# Designing a minibinder against a bacterial thioesterase

The target is 1,4-dihydroxy-2-naphthoyl-CoA hydrolase from Marinobacterium. Its site combines an exposed β-strand with neighboring loops and helices.

Target sequence: MNAPLIYKRRPQWGDTDAAQIVYTGRIADYVLEAIDHFMREVLKMPWFELNIDEHIGTPFVSVKYDIFAPLTPRSELDCKVLVSKVGQTSVGFHVTIRNDDGLKCVEAKTVNVFVDNQSMTKIDIPDKYRDLLESYVKACGEIDD

Starting binder, 77 residues: MISIEGRFDEDGKLRVKIILPDGRKYNIEISEFKPTPNGLRAKVYIKEKGISFEIELPRNSQILLFNAIREVAKLFS

This is the structural model for those sequences.
Amino acid sequence: MNAPLIYKRRPQWGDTDAAQIVYTGRIADYVLEAIDHFMREVLKMPWFELNIDEHIGTPFVSVKYDIFAPLTPRSELDCKVLVSKVGQTSVGFHVTIRNDDGLKCVEAKTVNVFVDNQSMTKIDIPDKYRDLLESYVKACGEIDD
Amino acid sequence: MISIEGRFDEDGKLRVKIILPDGRKYNIEISEFKPTPNGLRAKVYIKEKGISFEIELPRNSQILLFNAIREVAKLFS
């Protein structure tokens, strides 16, 4: 796996407001798409199937995002997904969105908790997902060491 | 720069902070979540304006934080 994972997409005309820039609410959707892509490509478990077939949820318990520059359909977006923390029951994501000029337009940080989605009680990160998350962190951070 | 931060407190309330490019700051509390036939109803309180109102949200609890932020952010766009 070439780390870190980059999810590529372009804003659509319908995502823009009267000033021809992407609505703040759509930026949140791009972050969700990037994390969904991570679940599929790195954890080998689409978010939908994790919930429906394994009955495991990963609700967000915190989100912060900073918008430094507007997004427009002129540029394709590179949405880089890092794992900032692997806890006992929680995972931290760090998503940055860059335009074609390499400008960081958005930075998002999330904390997600693993739960049994039928009881909504916290569970330990299952070993297979913990192993994949920890391998990803190693591939991203220790490559430069 | 626009900054938006949301998190759940230990008491189950959702707190959202929004900082606009001109420096205005809003502290928002979302609470009293109640199921409805089509989703979830919640009370929104905006400290800086001293107002409260209700919003409807999709019931998907996995992304409730994003849905709540999205609805609140519309007030400042």

The binder's first strand pairs with target residues V61 to I67, while a loop and helix lie alongside. All structures and binding outcomes here are computational estimates, with nothing measured. Each variant is compared with the reference, the best design so far, and substitutions are always in the binder.

## The paired strand and the helix

What happens with S to N at position 3 and L to Q at position 65? S3 hydrogen-bonds to target D66, while L65, in the helix, rests against target F60, S62 and V63.

Prediction: The variant scores far below the reference. N3 keeps its hydrogen bond, and Q65 touches V63 and bonds to the F60 backbone. A polar amide in a greasy patch is the likelier culprit.

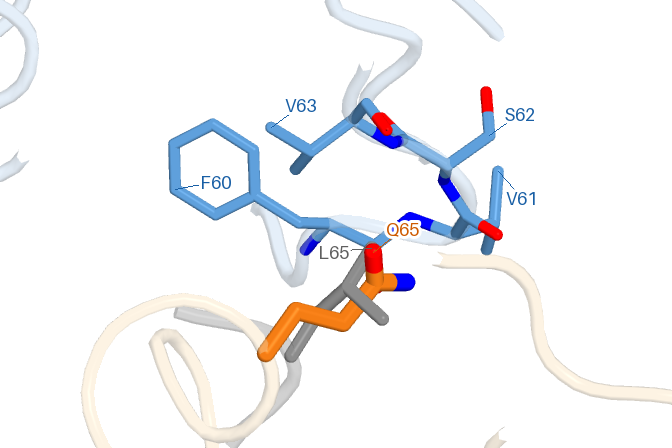
L to Q at position 65 beside target F60 and V63, with the old side chain gray, the new one orange and target residues blue. These views use one predicted model apiece and draw its polar contacts as dashes; the text counts only contacts that most of the models share.

How about E to P at position 5 with R to L at position 70? E5 lies against target K64; R70, in the helix, touches target G25 and forms a salt bridge with D29.

Prediction: A weaker binder is expected. L70 touches G25 and A28 but cannot pair with D29, and several strand contacts disappear. Proline, which suits strands poorly, may share the blame.

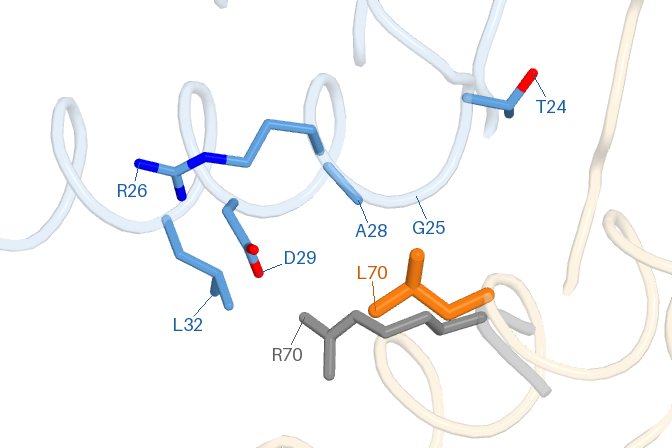
R to L at position 70, near target G25, A28 and D29.

What does R to A at position 7 do? This strand residue leans on target S62.

Prediction: The substitution is harmless. Alanine still reaches S62, suggesting that the long charged side chain adds little.

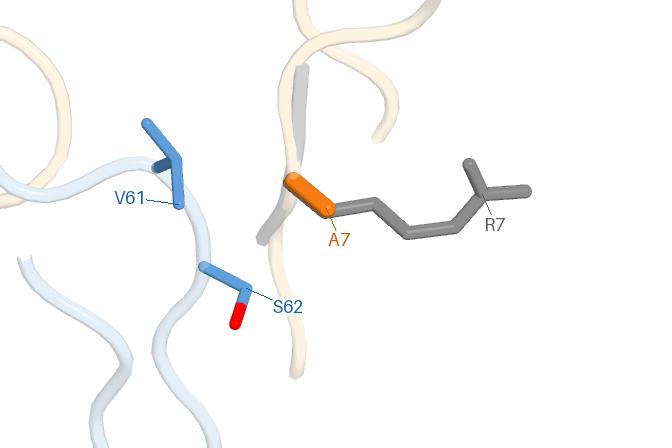
R to A at position 7, beside target V61 and S62.

What if L to F at position 65 accompanies R to L at position 70? The originals cover the target's F60/V63 patch and pair with its D29, respectively.

Prediction: Binding is much less likely, by the model. F65 adds contact with V61, but the salt bridge goes, as does the backbone bond from binder Q62 to target F60. The ring may crowd the adjoining loop.

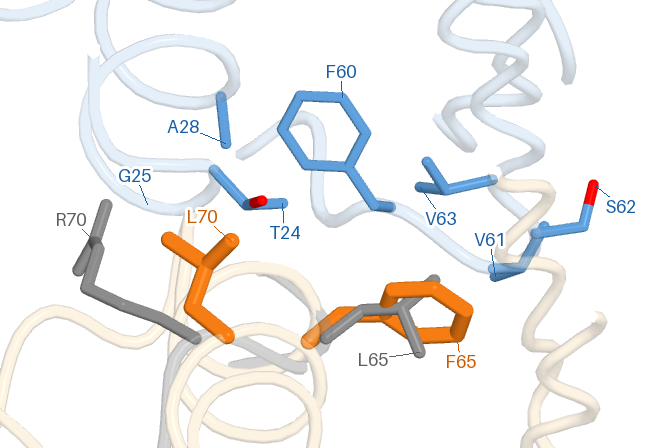
L to F at position 65 and R to L at position 70, with target G25, A28, F60 and V63.

## Around the target's nonpolar side chains

How do E to L at position 5 and I to F at position 63 fare? E5 touches target K64, and I63, in the loop, sits against target L32 and F60.

Prediction: The pair scores level with the reference. L5 still meets K64, and F63 also reaches target W47, without apparent benefit.

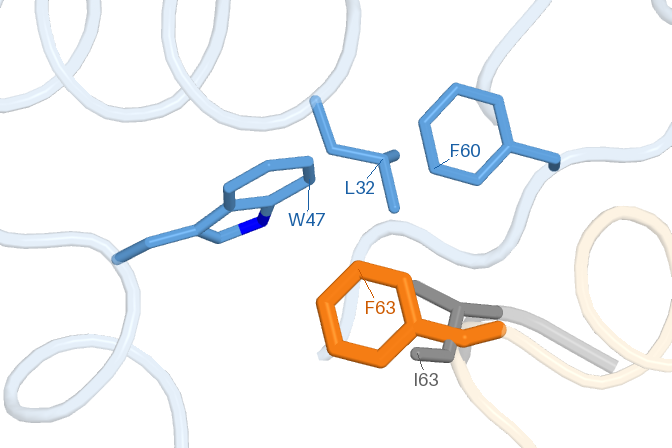
I to F at position 63, among target L32, W47 and F60.

What about I to V at position 4? I4 both contacts target Y65 and pairs with its backbone.

Prediction: The model sees little difference. Valine, also β-branched and comfortable in strands, preserves both interactions.

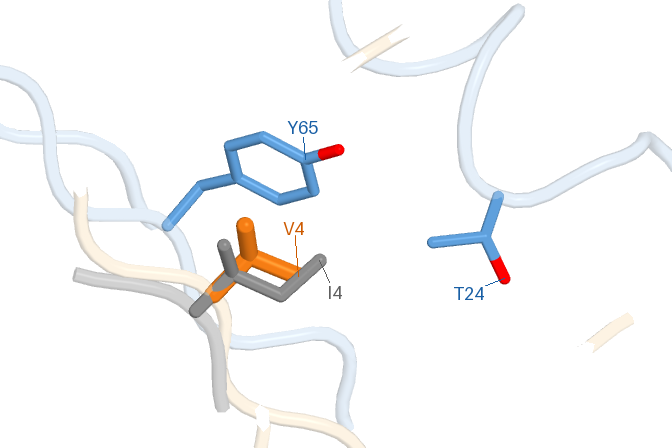
I to V at position 4, near target T24 and Y65.

What follows from I to E at position 69 and R to Q at position 70? These helix residues contact target Y65 and the G25/D29 region, respectively.

Prediction: The combination is very harmful. The binder shifts, E69 finds no consistent partner, and Q70 only grazes target M120. Losing a hydrophobic contact and a salt bridge together probably unseats the helix.

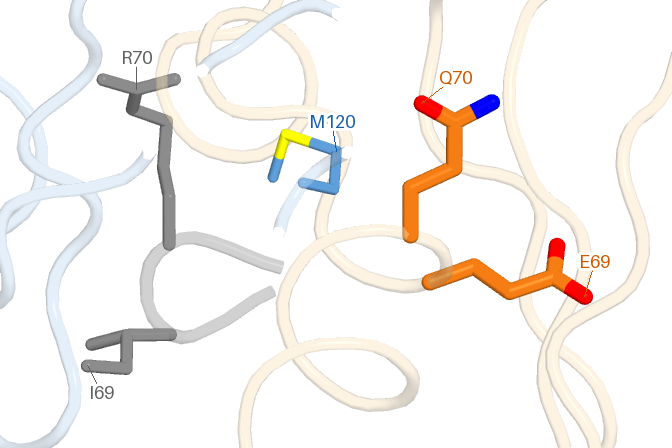
I to E at position 69 and R to Q at position 70 with target M120, the old binder overlaid on the new pose.

## The strand's tip and the loop

Where do M to V at position 1 and S to D at position 3 lead? M1 rests on target F68, and S3 bonds to target D66.

Prediction: This variant scores below the reference. V1 retains F68. D3 gains a salt bridge to target K64 but sits near the negative D66, and that repulsion may outweigh the gain.

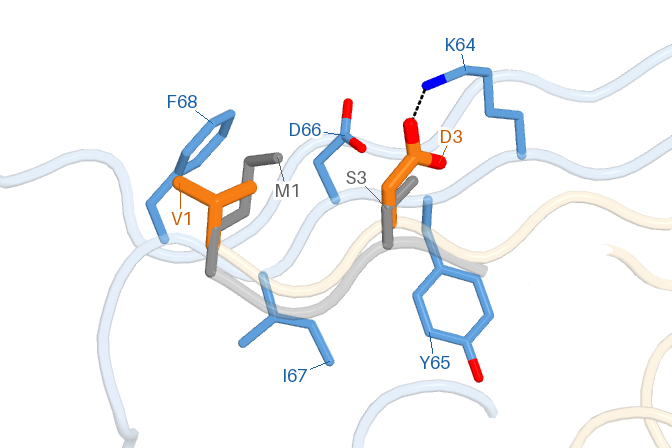
M to V at position 1 and S to D at position 3, beside target K64, D66 and F68.

And Q to D at position 62? This loop residue touches target N51 and G57 and hydrogen-bonds to the backbones of T58 and F60.

Prediction: A stronger binder is expected, and it becomes the reference. D62 keeps the backbone bonds, hydrogen-bonds to target W47 and N51, and nestles against G57, T58 and P59. A carboxylate appears to suit this niche better than an amide.

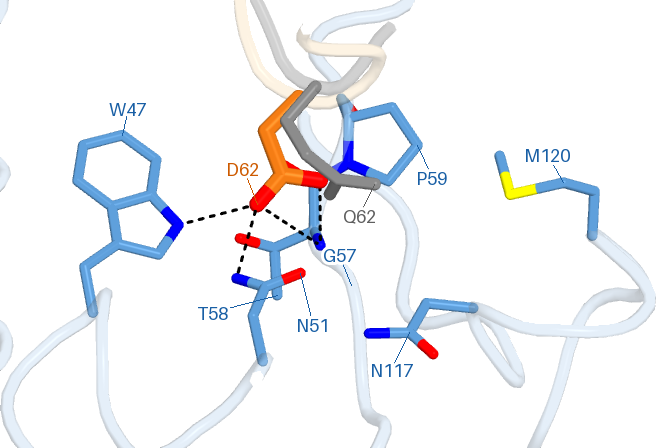
Q to D at position 62, with target W47, N51, G57, T58 and P59.

## Side-chain size along the strand and helix

What comes of I to V at position 4 with F to L at position 66? I4 meets target Y65, while F66, in the helix, spans target A28, V31, L32, F60 and V63.

Prediction: Together they are harmless. V4 keeps Y65, and L66 gives up A28 and V31 but holds the rest, so the aromatic ring seems dispensable.

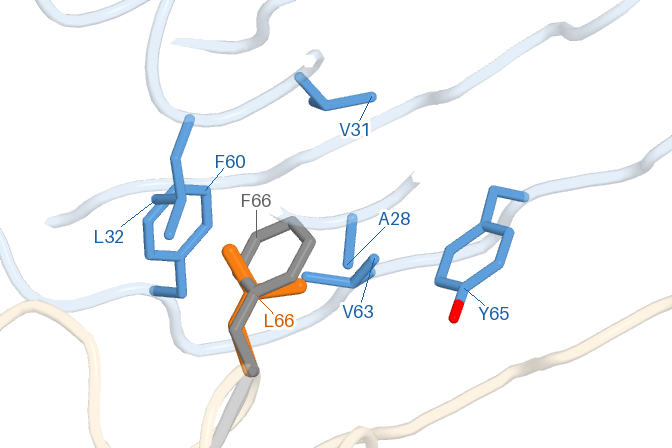
F to L at position 66, amid target A28, V31, L32, F60 and V63.

How does the binder respond to M to Y at position 1 and I to Y at position 4? The originals lie against target F68 and Y65.

Prediction: Binding is about as likely as before. Y1 adds a hydrogen bond to target D66 and Y4 one to T24, perhaps merely replacing bonds to water.

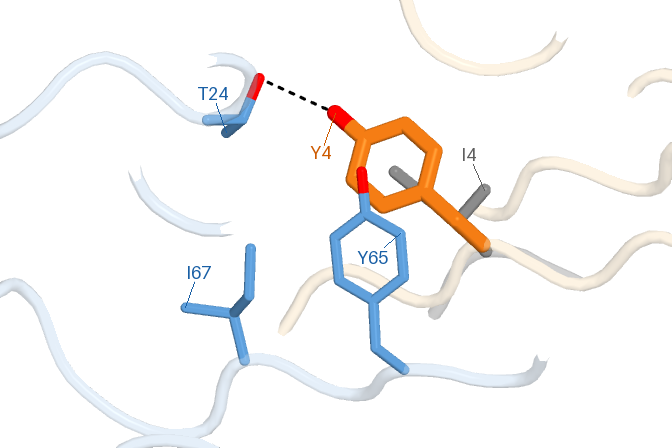
I to Y at position 4, near target T24, Y65 and I67.

What about F to L at position 8 and L to I at position 14? F8 pairs with target V61 through its backbone; L14, on the second strand, has no lasting target contact.

Prediction: The pair is helpful, and both carry forward. L8 keeps the backbone bond, I14 stays off the interface, and binder R7 loses target S62. These contacts leave the gain unexplained, though packing within the binder might improve.

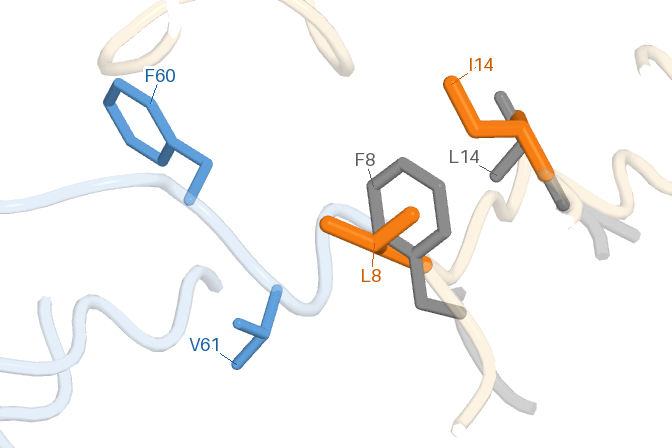
F to L at position 8 and L to I at position 14, with target F60 and V61.

## The loop and the helix face

What does I to F at position 63 do alone in this reference? I63 contacts target L32 and F60.

Prediction: It scores on a par with the reference. The ring again reaches W47, so there seems to be room for bulk but little reward.

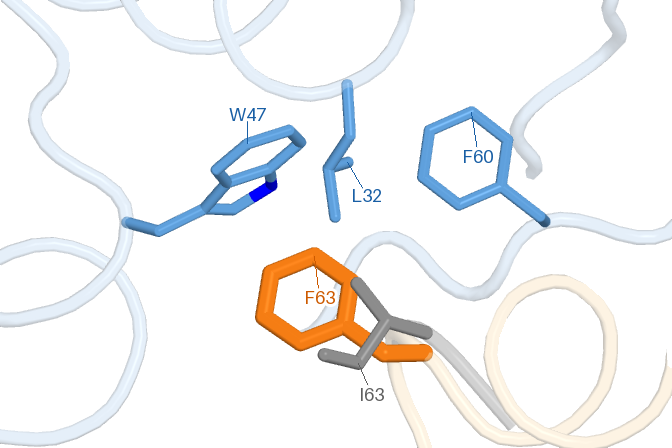
I to F at position 63, beside target L32, W47 and F60.

How do F to I at position 66 and R to K at position 70 work out? F66 covers the patch around target L32, and R70 pairs with target D29.

Prediction: The variant is more likely to bind and takes over as the reference. I66 holds L32, F60 and V63; K70 keeps the salt bridge and adds A28; binder A73 now touches target T24. Smaller side chains may let the helix settle, though neither substitution can be credited alone.

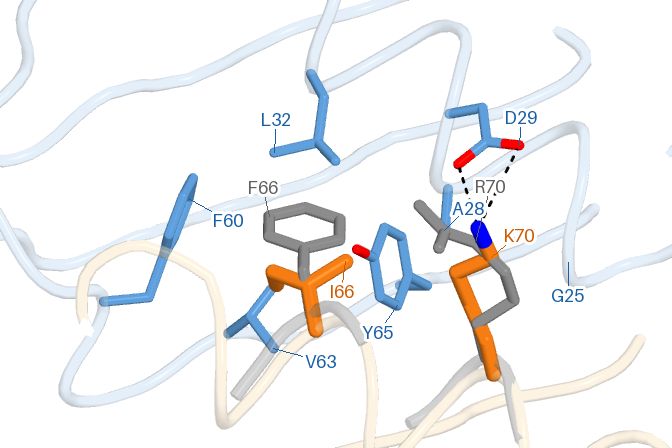
F to I at position 66 and R to K at position 70, with target A28, D29, L32, F60 and V63.

What happens with G to L at position 6 and K to R at position 70? G6 pairs with the backbone of target V63, and K70 contacts target G25, A28 and D29.

Prediction: Weaker binding is expected. The backbone bond and salt bridge survive, but R70 misses G25 and A28, and binder I66 loses V63. Leucine may crowd the space glycine left open, or arginine may fit less well.

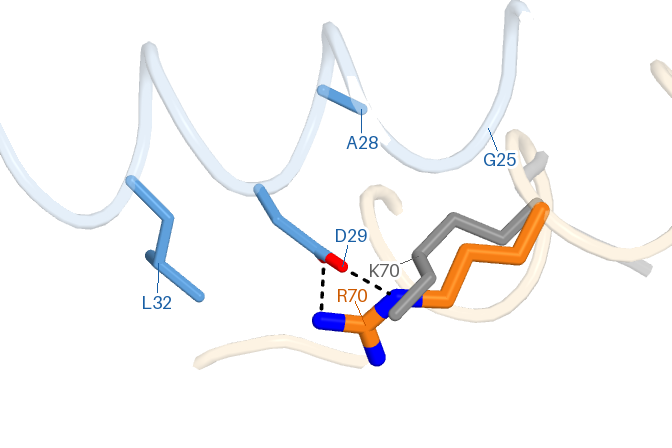
K to R at position 70, near target G25, A28 and D29.

What about D to E at position 62 and L to V at position 65? D62 bonds to target W47, N51, T58 and F60, while L65 covers target F60 through V63.

Prediction: The score is essentially unchanged. E62 keeps its backbone bonds but loses W47 and N51, and V65 only brushes F60 and V63. Those lost contacts may matter less than keeping one position acidic and the other nonpolar.

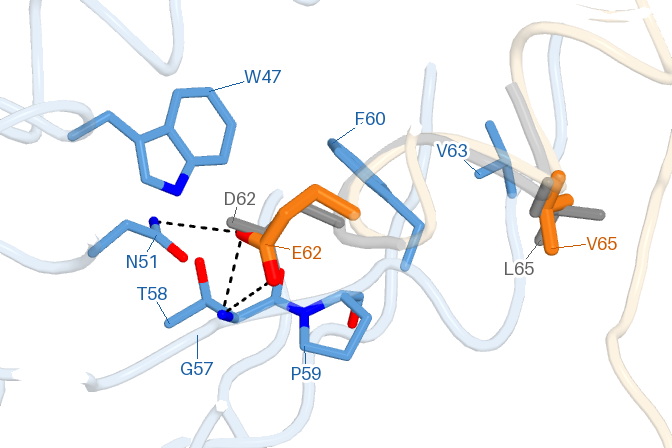
D to E at position 62 and L to V at position 65, with target W47, N51, F60 and V63.

## What this target wants

The best design carries L8, I14, D62, I66 and K70. It has a confidently modelled interface and is predicted to be a far stronger binder than the start.

Its sequence: MISIEGRLDEDGKIRVKIILPDGRKYNIEISEFKPTPNGLRAKVYIKEKGISFEIELPRNSDILLINAIKEVAKLFS

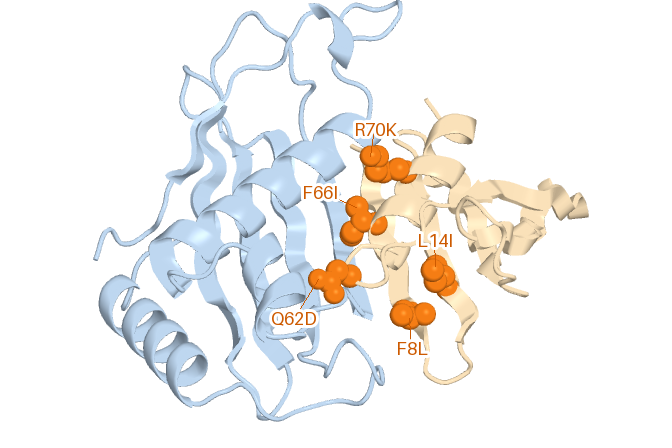
The final complex, with the target pale blue, the binder pale orange and side chains that differ from the start as orange spheres.

The predictions favor backbone pairing from binder positions 2, 4, 6 and 8 to target I67, Y65, V63 and V61. Side chains at 4 and 7 have latitude. Position 62 prefers an acid beside the target's T58 loop. Nonpolar residues at 63, 65, 66 and 69 cover target L32, F60, V63 and Y65, with no evident need for aromatic bulk. Position 70 favors a positive charge facing target D29, lysine in the best design.

The model disfavors variants with aspartate at 3, proline at 5, leucine at 6, glutamine or phenylalanine at 65, glutamate at 69, or a neutral residue at 70. Each came with a second substitution, so its individual cost remains uncertain.